The target was a DUF1311 domain-containing protein from Halomonas.

Target sequence: MNYIVGLILTFATLPAFASDTAQDCENAMSTMEINQCAQLELGTAEADMQRYLDAVLNEHEADAALVESIQQAQESWEGYRQAHCDAVYTQWRDGTIRGVMSLSCKKQLTQARTHTLWESFLVTMEGESLLPEPEH

Starting minibinder: MEELIEKLKAGLKDEFGFGEEELEIAEKALKYIVENGLPITLKSSKEAYEKIAKNYFGKEILARFFAAKLVELASQ

Predicted complex (target, then binder):
């Protein structure tokens, strides 16, 4: 039995995908595409927030009281995000785009939370930081 | 231009549920595009909507629906 492990590269160099998701969402036109884009962008924002939160918890790991306080604040913030974006969903209850508006709400709040985590816990008094300022 | 504005506002309202404030932004954004000779593309239409919307909540997603509808109408 012959296994041919041929990596067939058909003229493709593997492109850098750093901005692929942003480029795809730039060209969304249908309601389905815009909704899928909103879901993807929220997932990306949530992953980015988690990356910053992990860095915060690691940077301060020797201070158990601070770590506990940050985790409590994060839990309270998650409840706030849900409640606020439920209000946005209610505001748009008569529109077909109410779900997309709620997803966009969660994305915006998540991006803002990431910046707050960075600003509060990853920037030194001298202005140095382990991760760059979030773009949002 | 009046016919396009009316078709655009009707589409945004009937299909997506844009309210009075979002429709006013949409009308101003279309006027901005025309008055400044901007192309009716997804990119320029989104930028125009967001410029007029300033800090209006949800402007990014509303801009996408505005741009998609406007480009569709302009292609007819």
């Amino acid at each position: 039995m012959n296994y041919i492990v041929g990596l067939i590269l058909t003229f493709a160099t593997l492109p850098a995908f750093a901005s692929d998701t942003a480029q795809d969402c730039e060209n969304a036109m249908s309601t389905m595409e815009i909704n899928q884009c909103a879901q993807l962008e929220l997932g990306t924002a949530e992953a980015d927030m988690q990356r910053y939160l992990d860095a915060v918890l690691n940077e301060h790991e020797a201070d158990a009281a601070l770590v506990e306080s940050i985790q409590q604040a994060q839990e309270s913030w998650e409840g706030y995000r849900q409640a606020h974006c439920d209000a946005v969903y209610t505001q748009w209850r008569d529109g077909t785009i109410r779900g997309v508006m709620s997803l966009s709400c969660k994305k915006q709040l998540t991006q803002a939370r990431t910046h707050t985590l960075w600003e509060s816990f990853l920037v030194t008094m001298e202005g140095e930081s382990l991760l760059p300022e979030p773009e949002h | 231009m009046e016919e396009l504005i009316e078709k655009l506002k009707a589409g945004l309202k009937d299909e997506f549920g844009f309210g009075e404030e979002e429709l006013e932004i949409a009308e101003k954004a279309l006027k901005y595009i025309v008055e400044n000779g901007l192309p009716i593309t997804l990119k320029s239409s989104k930028e125009a909507y967001e410029k007029i919307a300033k800090n209006y909540f949800g402007k990014e997603i509303l801009a996408r629906f505005f741009a998609a509808k406007l480009v569709e109408l302009a292609s007819q």

Every structure and outcome here came from a computed assessment of the interface, not from an experiment.

With E22D, the binder was predicted to rank alongside the starting design. Glutamate 22, in the binder's second helix, lay against target W92, and aspartate did the same with the same charge and one less methylene. The extra reach was apparently unnecessary, and the starting design remained the current lead.

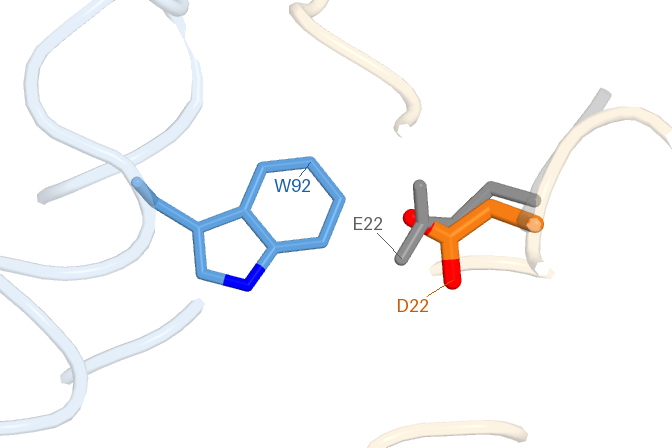
E22D beside target W92, with the old side chain in gray, the new one in orange and the target in blue. Each close-up shows one of several predicted models, with close polar atoms joined by dashes; the discussion ignores those that don't recur across predictions.

For predicted binding to the target, F57T was inconsequential. The phenylalanine, in a binder loop, rested on target V88, C105 and Q108, whereas threonine only grazed Q108. The contacts did not explain why losing that much packing made no real difference. F57 stayed.

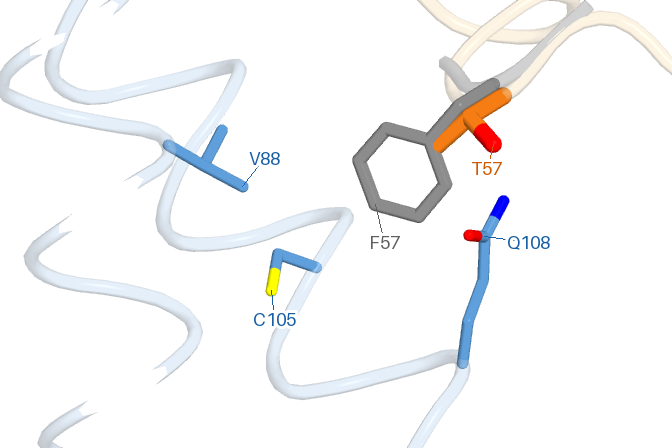
F57T with target V88, C105 and Q108.

Judged against the current lead, L62Y diminished modelled binding. Both side chains reached from the binder's fourth helix to target W92 and M101, so the partners were unchanged. My guess is that a larger, rigid ring with a polar hydroxyl suited this nonpolar spot less well. The variant was dropped.

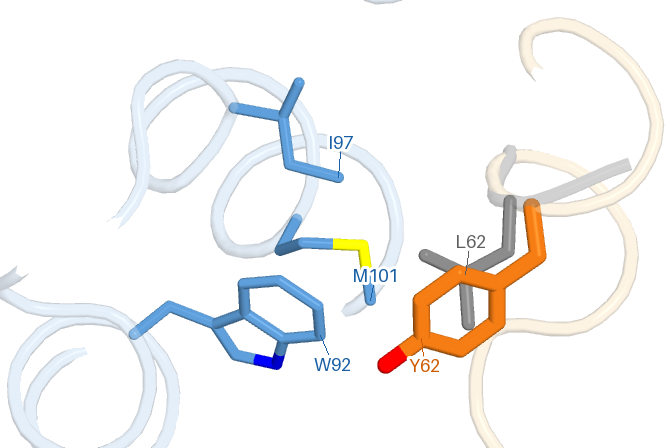
L62Y with target W92, I97 and M101.

Given L42D, binding was expected to weaken. Leucine, in the binder's third helix, sat against N27 and M29 of a target loop, and aspartate kept only M29. Trading nonpolar surface for a short, charged group that prefers water plausibly accounted for the loss, and L42 was retained.

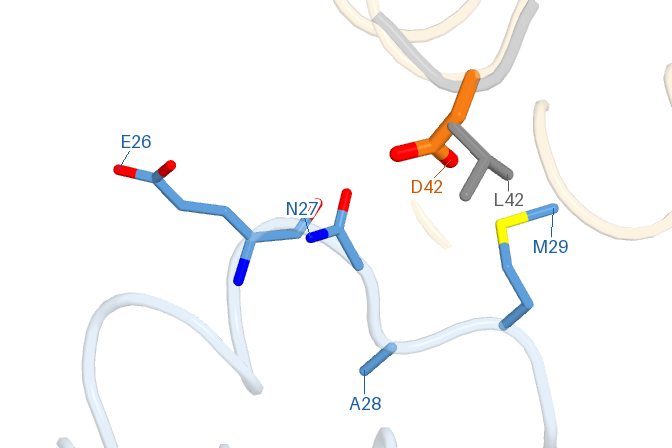
L42D with target E26, N27, A28 and M29.

Carrying A68R, the modelled complex appeared about as stable as the current lead. Alanine in the binder's fourth helix touched target M29, while arginine hydrogen bonded to the M29 backbone and to target T31. Binder R64 also gained contact with M29 and hydrogen bonds to the target backbone at C25 and A28. However, binder L42, K46 and I61 lost their respective contacts with target N27, E26 and S104. The gains and losses may have cancelled, and A68 stayed.

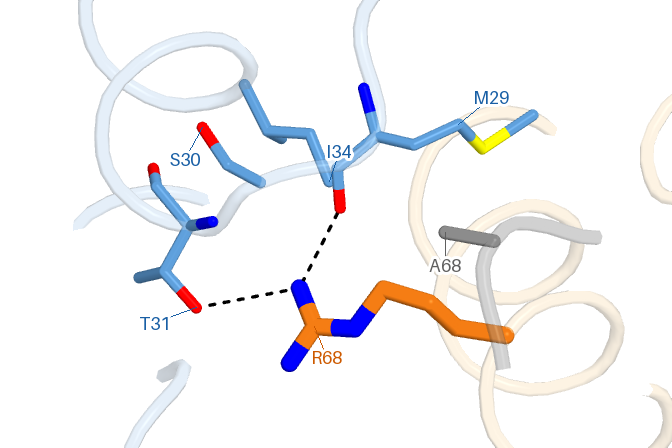
A68R with target M29, S30, T31 and I34.

My read on I61M was a probable gain in predicted affinity. Isoleucine, in the binder's fourth helix, met target I34, V100, M101 and S104, and methionine kept all but I34 in this structure. The contacts alone did not explain the gain, though a flexible, unbranched side chain may have settled more comfortably onto this mostly nonpolar patch. This variant became the current lead.

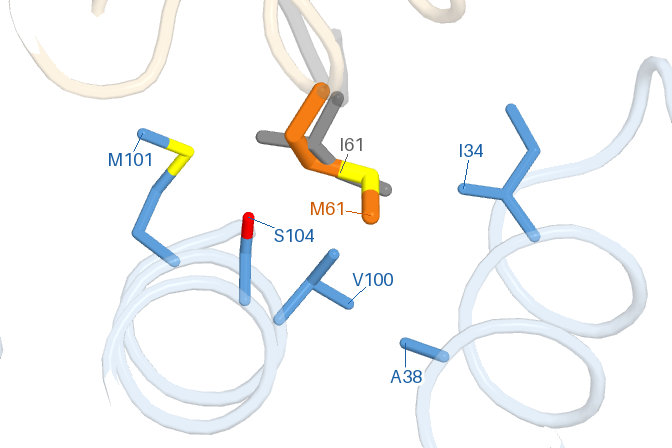
I61M with target I34, A38, V100, M101 and S104.

With L42F, the predicted ranking fell far below the current lead. The ring added target E26 and A28 to leucine's partners, N27 and M29. Elsewhere, the backbone of binder G58 gained a hydrogen bond to target Q108, binder M61 exchanged target M101 for A38, and binder K46 lost its hydrogen bond to the target E26 backbone. I suspect the bulk shifted the binder into a poorer fit despite touching more of the loop. The substitution was discarded.

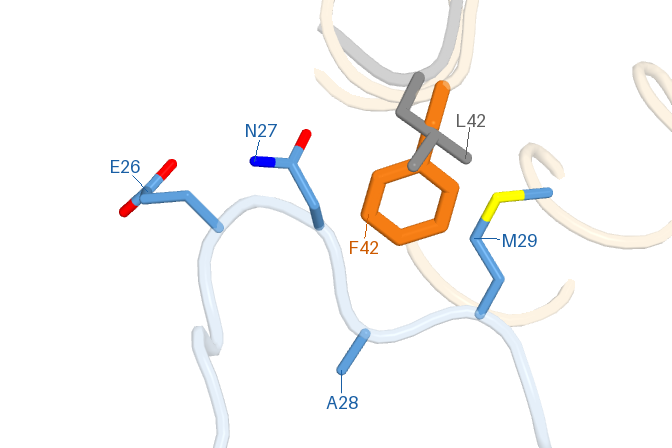
L42F with target E26, N27, A28 and M29.

For computed binding, L42R was very harmful. Arginine kept leucine's contacts with target N27 and M29, added E26, and hydrogen bonded to the target backbone at C25, E26 and A28. Meanwhile, binder F18 left target W92, and binder K46 again lost its bond to E26. Leucine stayed: having beaten aspartate, phenylalanine and arginine, it seemed to offer a suitable combination of moderate size and nonpolar character.

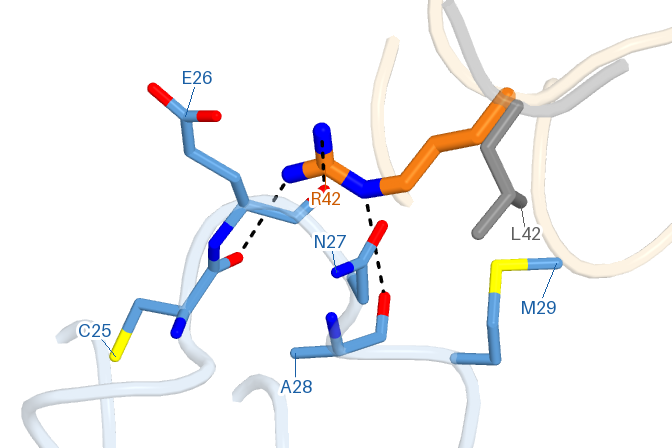
L42R with target C25, E26, N27, A28 and M29.

Compared with the current lead, L62I improved predicted binding. Isoleucine touched target W92 and M101 just as leucine had, but other contacts moved. The binder backbone gained hydrogen bonds from E15 to the target T96 backbone and from G58 to target Q108. Binder K46 lost its bond to target E26, binder E60 its salt bridge with target K107, and binder R64 its contact with target I34. Branching nearer the backbone may have seated the binder better without tyrosine's bulk. L62I was carried forward with I61M.

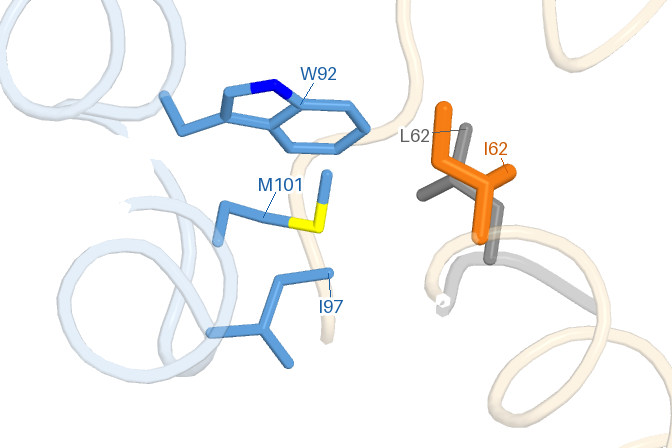
L62I with target W92, I97 and M101.

Given F57L, the prediction was for diminished binding. In the current lead, the binder's phenylalanine lay against target C105 and Q108, and leucine reached only Q108. It would be tempting to blame the lost packing, but threonine had given up more without a penalty. The intervening substitutions may have made the ring matter more, though the contacts did not settle this. F57 was kept.

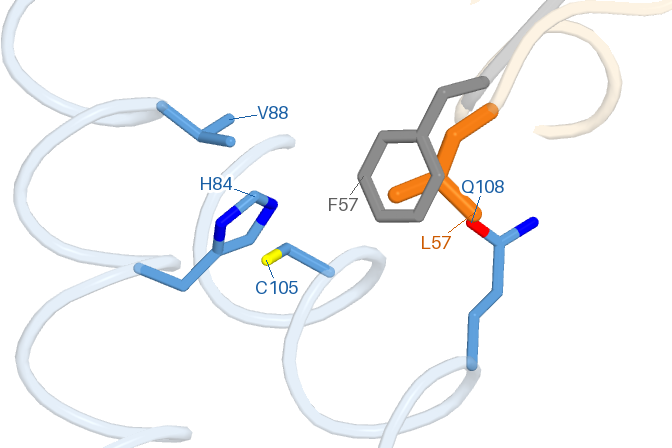
F57L with target H84, V88, C105 and Q108.

Carrying F16V, the computed complex looked far less stable than the current lead. Phenylalanine in the binder's first helix leaned on target I97. Valine still touched I97, and its backbone formed hydrogen bonds with target T96 and I97. Binder E60, M61 and R64 also picked up target K107, A38 and I34, respectively. Against that, both backbone bonds gained with L62I disappeared, and binder F18 came away from target W92. The large ring may have supported an arrangement that valine could not, and F16 stayed.

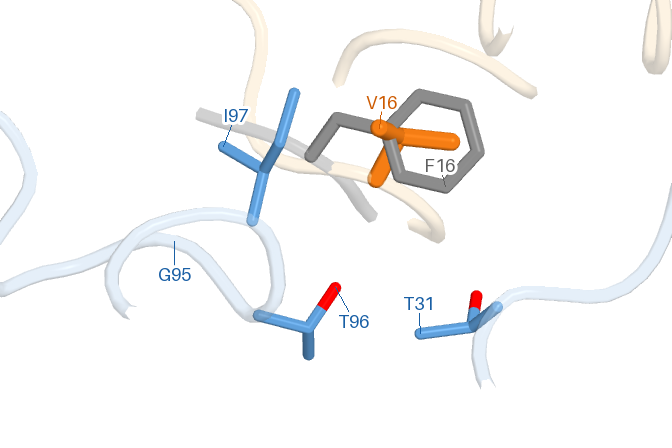
F16V with target T31, G95, T96 and I97.

I read E22R as a large loss in predicted affinity. The binder's glutamate had contacted target W92, but the arginine variant could not be placed reliably on the target, leaving no new contacts to interpret. Since aspartate had been tolerated, the reversed charge or the greater length was a plausible cause. The current lead was unchanged.

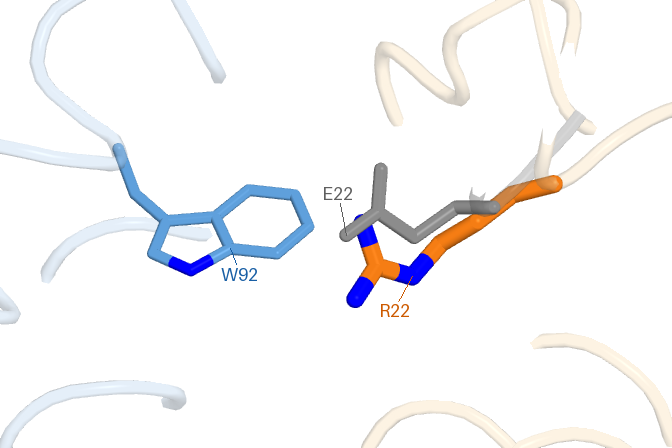
E22R with target W92.

With G58N, the binder was predicted to rank above the current lead. This binder loop glycine had offered only a backbone hydrogen bond to target Q108. Asparagine nestled against target M101 and S104 and hydrogen bonded to S104, Q108 and the M101 backbone. A small amide can both donate and accept hydrogen bonds, so it probably filled unused space while satisfying nearby polar groups. G58N joined I61M and L62I in the current lead.

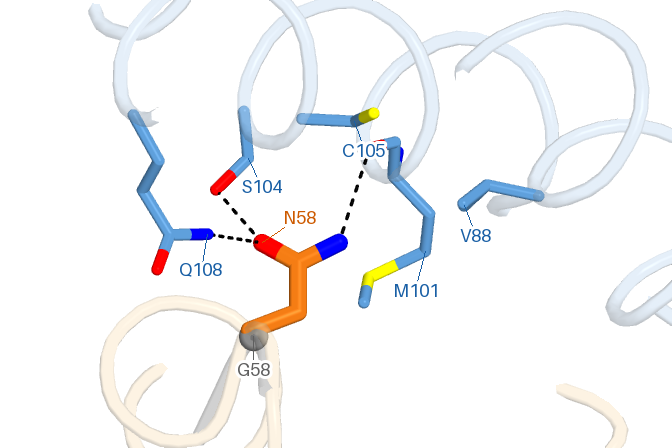
G58N with target V88, M101, S104, C105 and Q108.

As for modelled binding, F65L was harmful. From the binder's fourth helix, phenylalanine spanned target T31, I34, I97 and V100, while leucine reached only I34 and I97. Binder N58 gained a hydrogen bond to the target C105 backbone, but this apparently could not make up for the ring's broad coverage. F65 was retained.

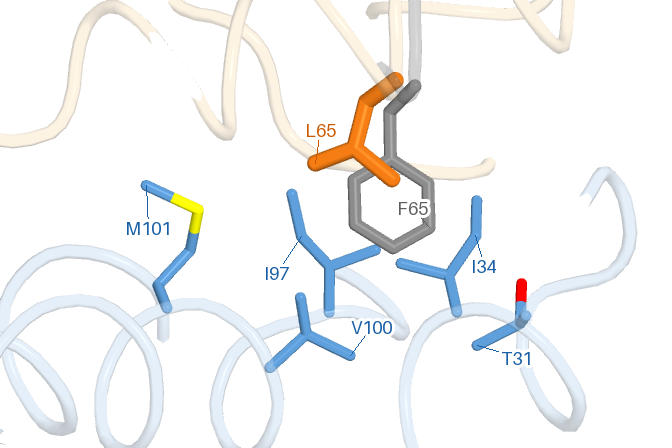
F65L with target T31, I34, I97, V100 and M101.

Set against the current lead, R64K gave weaker predicted binding. Arginine in the binder's fourth helix formed a salt bridge with target E41 while sitting near the like charge of target K107. Lysine kept the bridge and avoided that close approach, so the contacts did not explain the loss. Arginine's broader charged group may simply have paired better with E41. R64 stayed.

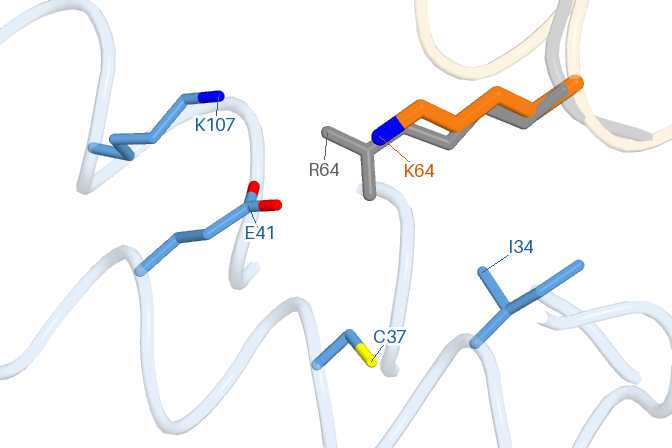
R64K with target I34, C37, E41 and K107.

Given F18V, binding was expected to decline. Phenylalanine in this binder loop rested on target W92, whereas valine found no consistent partner, and binder E22 lost W92 too. Nearby, binder D14 and E15 gained backbone-to-backbone hydrogen bonds with target T96 and I97, respectively, and E15 came against I97 while losing a hydrogen bond to T96. Uncovering the tryptophan probably outweighed those gains, and the variant was dropped.

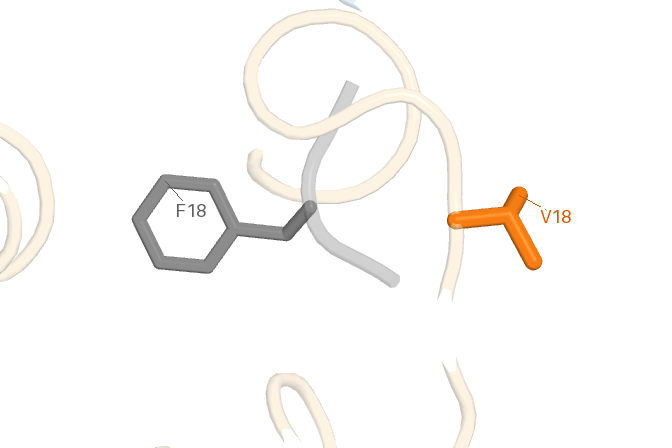
F18V, with the old binder laid onto the new pose and no target residue close enough to be drawn.

The best design overall carried I61M, L62I and G58N. It was predicted to bind far better than the starting design, with a confidently modelled interface.

Final sequence: MEELIEKLKAGLKDEFGFGEEELEIAEKALKYIVENGLPITLKSSKEAYEKIAKNYFNKEMIARFFAAKLVELASQ

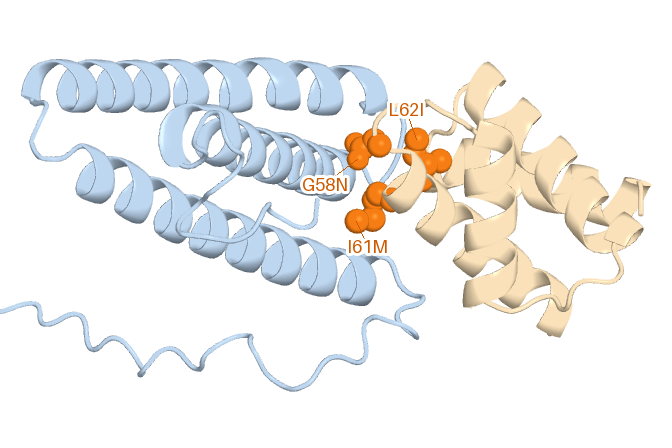
The whole final complex, with the target in pale blue, the binder in pale orange and the side chains that differ from the start as orange spheres.

For this target, the predictions favored a nonpolar core on the binder's fourth helix. That meant flexible methionine at 61, which in the final complex touched target I34, V100, M101 and S104, compact isoleucine at 62 against target W92 and M101, and phenylalanine at 65 across target T31, I34, I97 and V100. Around the core, they favored aromatic rings at binder 16 and 18 for target I97 and W92, and leucine at binder 42 for target N27 and M29. The case for a ring at binder 57 was mixed.

At the binder's polar positions, the predictions favored asparagine at 58 for target S104, Q108 and the M101 backbone, arginine at 64 for target E41, and either acidic residue at 22. They argued against charge or extra bulk at 42, tyrosine at 62, arginine at 22, lysine at 64, leucine at 57, and smaller aliphatic replacements for the rings at 16, 18 and 65. Added contacts alone were a poor guide, so the preference appeared to be for side chains that fitted their own patch while leaving target W92, I97 and M101 well covered.